# Fitting a helical minibinder to holo-[acyl-carrier-protein] synthase

An exposed β-sheet poses an awkward chemical problem: a binder has to cover its hydrophobic side chains without a deep pocket to hold on to, while accommodating the charges around the rim. Here the sheet belongs to bacterial holo-[acyl-carrier-protein] synthase, and the binder is a 64-residue design with three helices. All structures and effects described here come from computation, and none from experiment.

Target sequence: MIAGIGIDIVDIARIEALLNRYGMRFLRRILSAEEISFCAGRHDAASCVAGRFAVKEAAFKALSMGRSSGIAFKDIVVDAAGGAPRLTLAGRALARASGLGVSRSLVSISHDHGCAVAIVILETA

Starting binder: NRRYRRILKKFLREVLDLIHENFGDDDDGDDDDEILNAFIAAIRAFLASDGDEEALRRLLRYIR

Co-folded model of the target and the binder:
């Protein structure tokens, strides 16, 4: 069964502007150290960051959590070591997912015409 | 806007394929998957209408 679904679209140029203005302060607020390391090794770093940002926003929606719920962006980590993106949840995001009975998450990211778009689907057993 | 609408149409077609691959059509008789079925219907309506605003509004609960 499906516990939740979320989609988000992020303009890569906006991510570039935030990187130019705030640099590492922006990255450390949004990404884990592992995610920063992964994106920094790519020639399309802003696109990589935008994709992760879109996934985290989509995950907030799929968990039915607003920004006022106190969830940190770093509580939702995108792992791409196996090629396909996967989620690791921590903190309040993990607690919410556990309360919903989430057993599996399905994540897809696409980049097209200067935007990153992501979906998160949360499944119960 | 027209750029987001174009990107969303392309992505949502890919999402339907992803759903099919992971959940399959042979689970269409699973009536307790109301959330997934509503989402699929909203996607299909959006794609069939070529991005009509009413169809987009139904998707907004998933997008914002």
């Amino acid at each position: 069964m499906i516990a939740g679904i979320g989609i988000d679209i992020v303009d890569i140029a906006r991510i570039e502007a935030l990187l130019n203005r705030y640099g590492m302060r922006f990255l450390r607020r949004i990404l884990s150290a592992e995610e920063i390391s992964f994106c920094a090794g790519r020639h399309d770093a802003a696109s990589c960051v935008a994709g992760r940002f879109a996934v985290k926003e989509a995950a907030f929606k799929a968990l039915s959590m607003g920004r006022s719920s106190g969830i940190a962006f770093k509580d939702i980590v995108v792992d791409a070591a196996g090629g396909a993106p996967r989620l690791t949840l921590a903190g309040r995001a993990l607690a919410r997912a556990s309360g919903l009975g989430v057993s599996r998450s399905l994540v897809s990211i696409s980049h097209d015409h200067g935007c990153a778009v992501a979906i998160v689907i949360l499944e119960t057993a | 806007n027209r750029r987001y609408r174009r990107i969303l149409k392309k992505f949502l077609r890919e999402v339907l394929d992803l759903i099919h691959e992971n959940f399959g059509d042979d689970d269409d008789g699973d009536d307790d998957d109301e959330i997934l079925n509503a989402f699929i219907a909203a996607i299909r309506a959006f794609l069939a209408s070529d991005g009509d605003e009413e169809a987009l509004r139904r998707l907004l609960r998933y997008i914002r």

At the outset, binder helix 1 runs across the sheet from target H113 to L106, helix 2 covers target I2, I5 and I7, and the C-terminus lies near target K61. Each round is compared with the reference, the best design so far.

## Round 1: R3H and L8W

Together, R3H and L8W are predicted to leave binding about the same. In helix 1, R3 forms a salt bridge with target D11 and a hydrogen bond to the backbone of target H113, whereas histidine only grazes H113. L8 merely brushes target I9, but tryptophan spreads over I7, I9 and V117. Binder N22 gains a backbone hydrogen bond to target R104, and binder L18 leaves target L106. Added hydrophobic contact may offset the lost polar bonds. Neither substitution is kept.

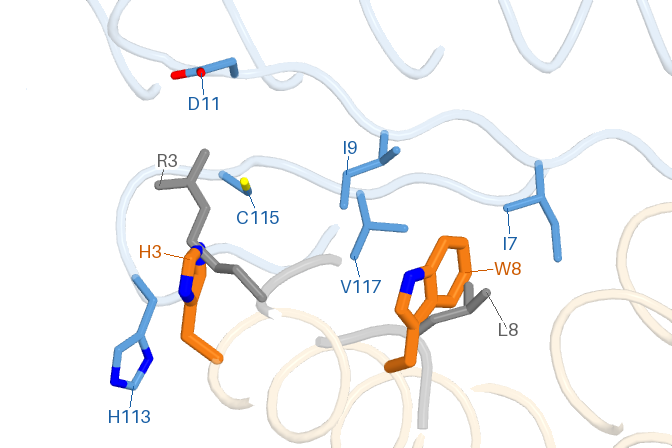
L8W and R3H near target I7, I9, D11, H113, C115 and V117, with old side chains gray, new ones orange and target residues blue. These views use one predicted model apiece and draw its polar contacts as dashes; the text counts only contacts that most of the models share.

## Round 2: I7V and K10R

The pairing of I7V and K10R is predicted to strengthen binding. The smaller valine keeps the isoleucine's contacts with target D112 and C115 but exchanges H113 for V117, perhaps seating helix 1 better on the sheet. Arginine preserves the lysine's salt bridge with target D112. The credit cannot be divided, and both substitutions enter the reference.

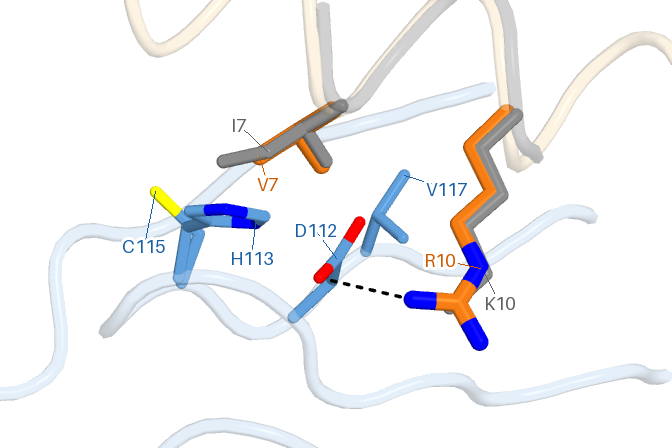
I7V and K10R beside target D112, H113, C115 and V117.

## Round 3: Y62F

Y62F has a neutral predicted effect. In the current reference, this helix 3 tyrosine makes no consistent contact with the target, and phenylalanine only skims target I5, G6 and I7. Binder I35 also loses target I5. The hydroxyl seems to matter little, and the reference is unchanged.

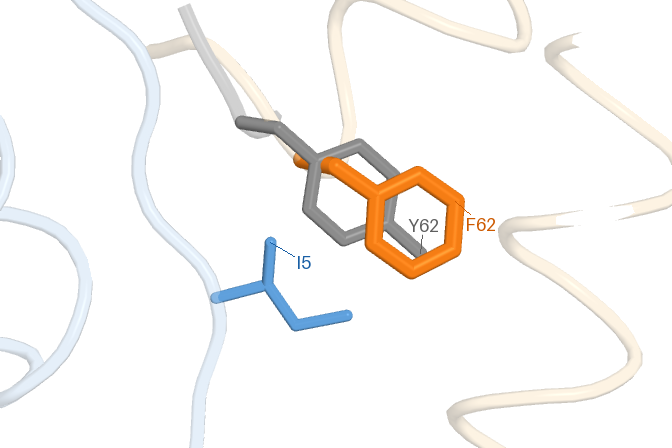
Y62F with target I5.

## Round 4: L36G

L36G is predicted to weaken binding. The helix 2 leucine rests against target I2, which glycine can hardly reach. Removing the side chain probably uncovers hydrophobic surface and may loosen the helix. A new backbone hydrogen bond from binder N22 to target R104 does not compensate, so leucine stays.

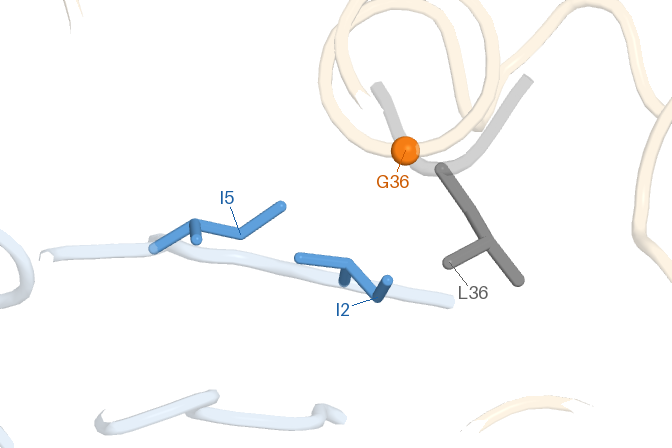
L36G with target I2 and I5.

## Round 5: Y4D and F11L

For Y4D with F11L, the predicted effect is strongly negative. In the reference, Y4 lies against target I9 and C115, and F11 covers S110, V117, A118 and I119 in the middle of the sheet. The variant cannot be placed reliably, so its contacts are unknown. Aspartate could be repelled by target D11, and leucine could underfill the ring's space, but either or both may be responsible. The pair is dropped.

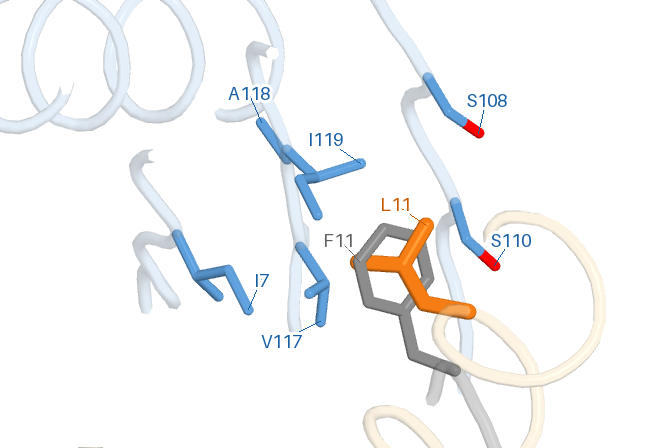
F11L amid target I7, S108, S110, V117, A118 and I119.

## Round 6: V15M and D33W

Combining V15M with D33W is predicted to diminish binding sharply. V15 in helix 1 sits on target I119, while loop residue D33 contacts target M1 and I2 and hydrogen-bonds to the I2 backbone. No trustworthy arrangement emerges for the variant. Both replacements are larger, so crowding is plausible, as is loss of the hydrogen bond. Neither goes forward.

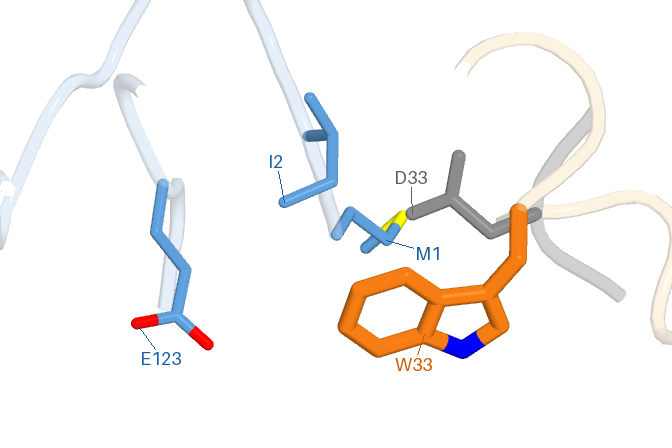
D33W near target M1, I2 and E123.

## Round 7: Y4Q and Y62K

Y4Q and Y62K together are predicted to weaken binding greatly. Q4 retains the tyrosine's contact with target I9 but loses C115, and K62, like Y62, has no stable partner on the target. These small differences do not explain so large a drop. Lysine might disturb the binder's own packing, but that is conjecture. Both are discarded.

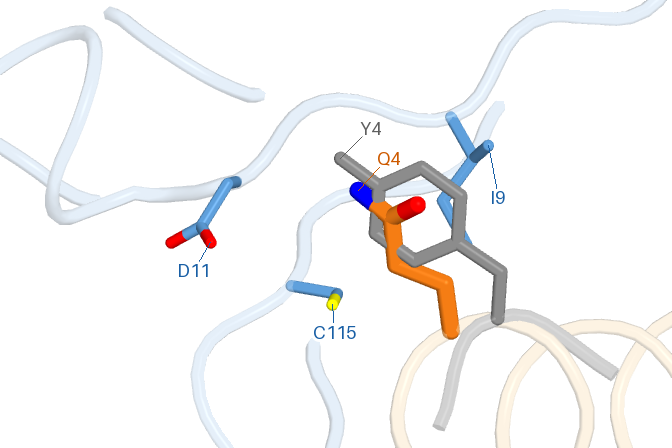
Y4Q beside target I9, D11 and C115.

## Round 8: F39L and R64Y

The predicted effect of F39L with R64Y is negative. F39 reaches from helix 2 to target I5, I7 and I119, whereas leucine meets only I5. The terminal residue brushes target K61 as either arginine or tyrosine. Reduced hydrophobic coverage is the likelier cause, though it is not tested alone. The reference stands.

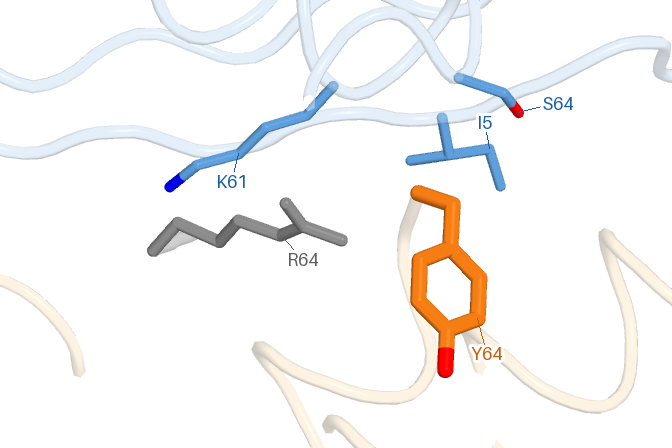
R64Y near target I5, K61 and S64, with the old binder laid onto the new pose.

## Round 9: Y4R and F23L

With Y4R and F23L, predicted binding is essentially unchanged. R4 keeps target I9 but gives up C115. At the other end of helix 1, L23 holds the phenylalanine's contacts with target L106, I121 and E123 but loses I2. Both may be tolerated, or a gain may mask a loss. The pair is not adopted.

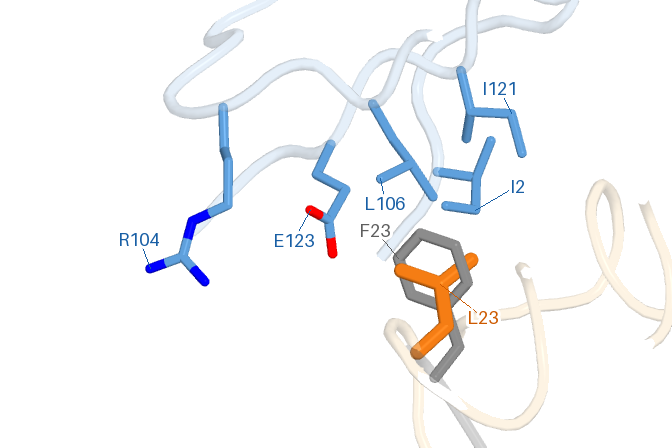
F23L among target I2, R104, L106, I121 and E123.

## Round 10: E14T and I63Q

E14T and I63Q make little predicted difference. Threonine loses the helix 1 glutamate's faint contact with target S110, and near the C-terminus glutamine trades packing against target I7 for a light touch on K61. Binder F39 also leaves target I7, but binder F11 and L12 take it up, and Y4 hydrogen-bonds to the backbone of target D11. This redistribution may explain the even result. Neither is retained.

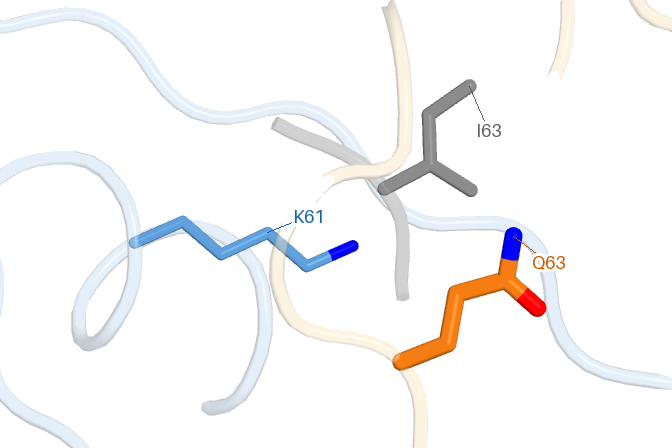
I63Q near target K61, with the old binder laid onto the new pose.

## Round 11: V7M and D33E

V7M with D33E is predicted to diminish binding severely. V7 fits against target D112, C115 and V117, and D33 holds the backbone of target I2, but the variant has no dependable modelled placement. Methionine may be too long, or glutamate's extra methylene may misplace the carboxylate. Both D33 variants fare badly, though each carries a second substitution. The reference is kept.

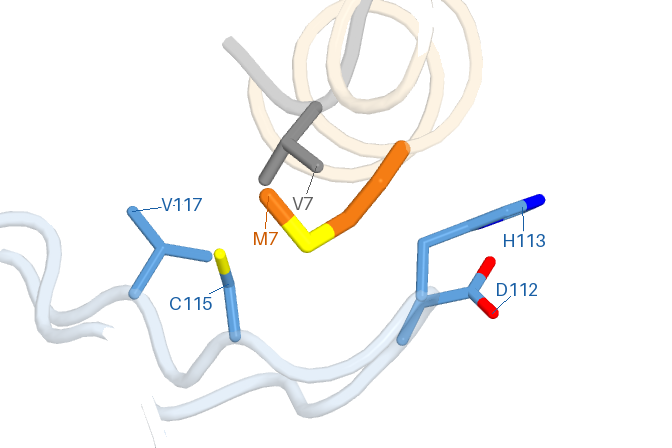
V7M beside target D112, H113, C115 and V117.

## Round 12: I19V

I19V is predicted to leave binding much as it is. Either residue at this helix 1 position only grazes target I121, so the methyl group probably buries little. A hydrogen bond appears between binder E14 and target S110 without evident benefit. Isoleucine remains.

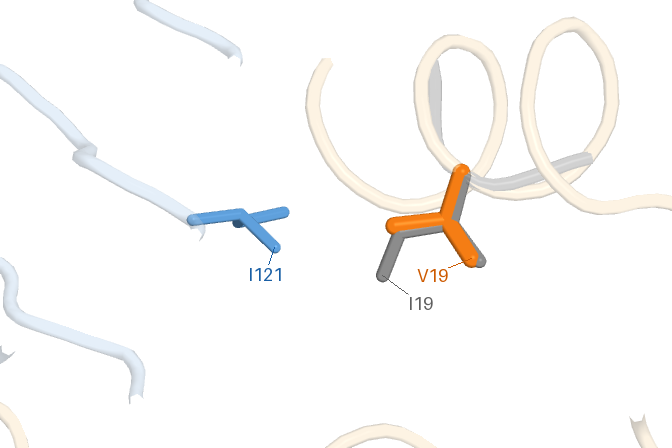
I19V with target I121.

## Round 13: R6H

The predicted effect of R6H is negligible. Arginine in helix 1 brushes target H113, and histidine makes no lasting contact, so there seems little to lose. Binder R64 also comes close to the like charge of target K61. The substitution is set aside.

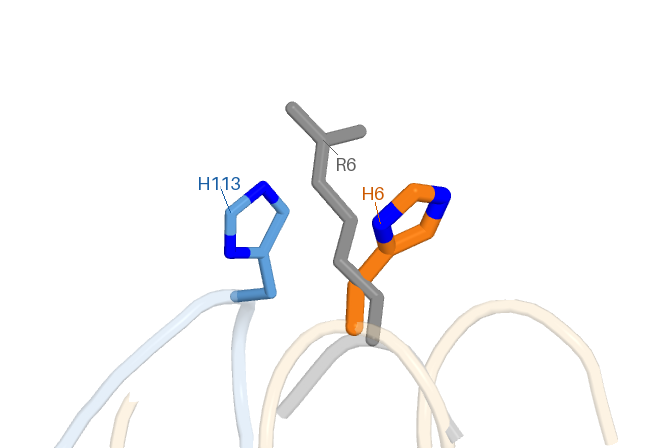
R6H with target H113.

## Round 14: L18M

L18M neither boosts nor diminishes predicted binding appreciably. The helix 1 leucine lies against target L106, while the flexible methionine lightly touches S108, I119 and I121, and binder R6 gains a hydrogen bond to target H113. Diffuse contact apparently replaces focused contact at no advantage, and leucine stays.

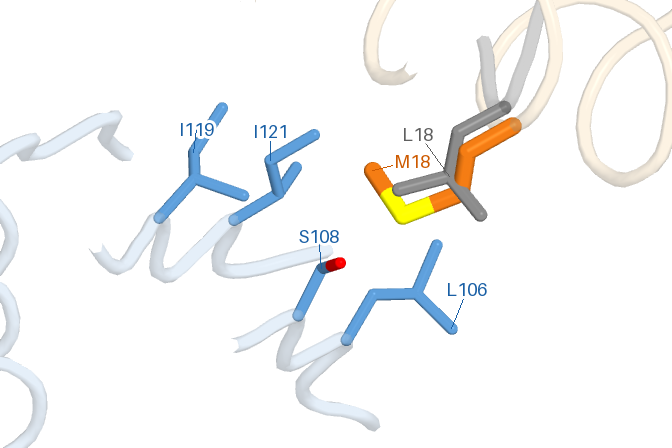
L18M among target L106, S108, I119 and I121.

## Round 15: R6T and I19V

Paired, R6T and I19V have a neutral predicted effect. Like the residues they replace, T6 skims target H113 and V19 skims target I121, consistent with both positions being peripheral. Binder V7 picks up target H113, and E14 again bonds to target S110. The reference does not change.

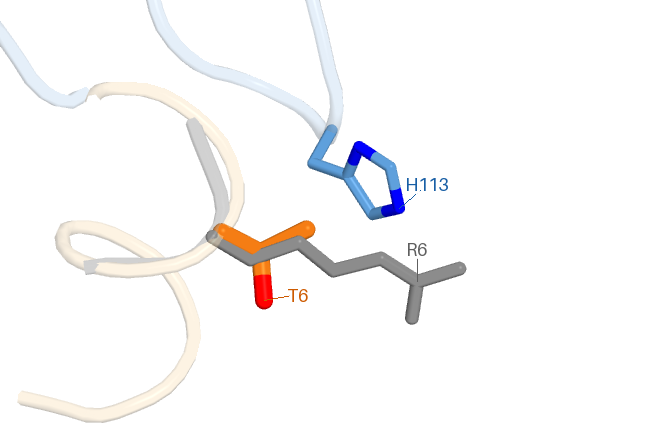
R6T with target H113.

## Round 16: R6L

R6L also leaves predicted binding level, and is not kept. Leucine meets target H113 as lightly as arginine does, and binder E14 hydrogen-bonds to target S110. With histidine, threonine and leucine all tolerated, position 6 seems to need no particular chemistry.

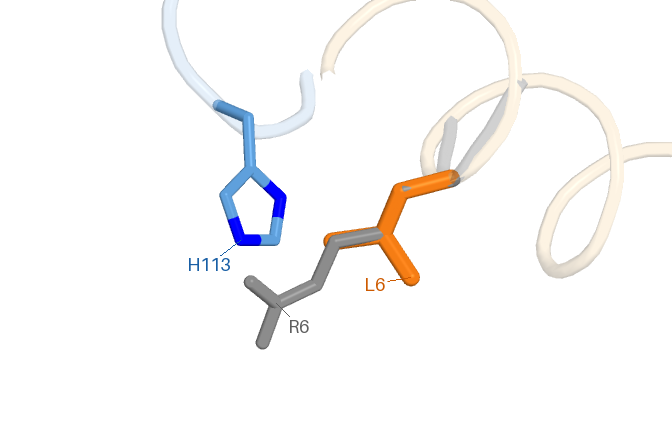
R6L with target H113.

## Round 17: R61P

R61P is predicted to boost binding. The arginine, late in helix 3, has no persistent target contact, whereas proline accepts a hydrogen bond from target K61 through its backbone carbonyl. Its ring may shape the C-terminus to suit, and removing a positive charge near that lysine may help. The bond from binder E14 to target S110 returns, but it also occurs in neutral rounds and is unlikely to explain the gain. P61 joins the reference.

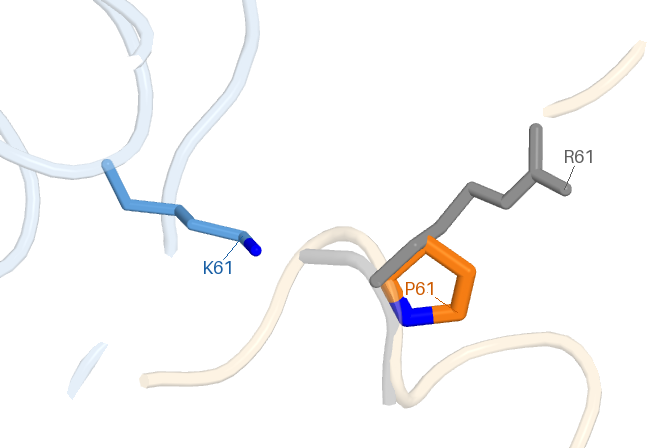
Binder substitution R61P with target K61.

## Round 18: Y4R and D31T

Y4R with D31T is predicted to strengthen binding. Arginine gives up target C115 but keeps its packing against target I9 and adds a hydrogen bond to that residue's backbone, a bond not seen in round 9. Loop position 31 stays clear of the target as aspartate or threonine, and binder I35 loses target I5. The new bond is an attractive explanation, but an indirect effect of T31 cannot be excluded. Both are kept.

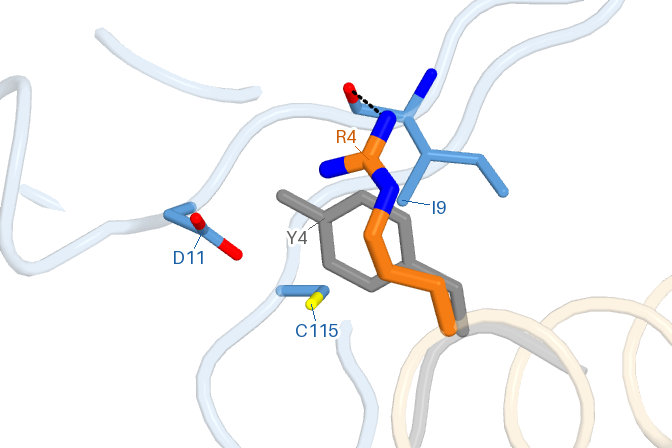
Y4R beside target I9, D11 and C115.

## The final design

The best design overall carries Y4R, I7V, K10R, D31T and R61P. It is predicted to bind far more strongly than the starting design, with a confidently modelled interface.

Final binder: NRRRRRVLKRFLREVLDLIHENFGDDDDGDTDDEILNAFIAAIRAFLASDGDEEALRRLLPYIR

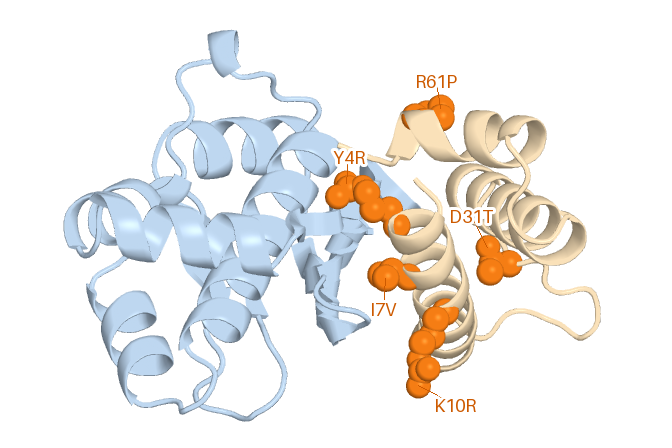
The final complex, with the target pale blue, the binder pale orange and side chains that differ from the start as orange spheres.

## What this target wants

The predictions favor continuous hydrophobic cover of the sheet. Aromatic F11 and F39 span the patch formed by target I5, I7, V117 and I119, supported by compact V7 and V15. Binder L18, F23 and L36 extend the cover to target L106, I121 and I2.

At the rim, they favor well-placed polar bonds: binder R3 to target D11, and binder R4 and D33 to the backbones of target I9 and I2. At the C-terminus, the carbonyl of binder P61 meets target K61, Y62 and R64 pair with the backbone of target I7, and R64 forms a salt bridge with target E57. Binder positions 6 and 19 appear permissive.

The clearest thing to avoid is stripping the side chain from L36. The predictions also caution against shrinking F11 or F39, putting methionine at 7 or 15, replacing D33, or placing aspartate or glutamine at 4 or lysine at 62, although each of these warnings rests on paired substitutions.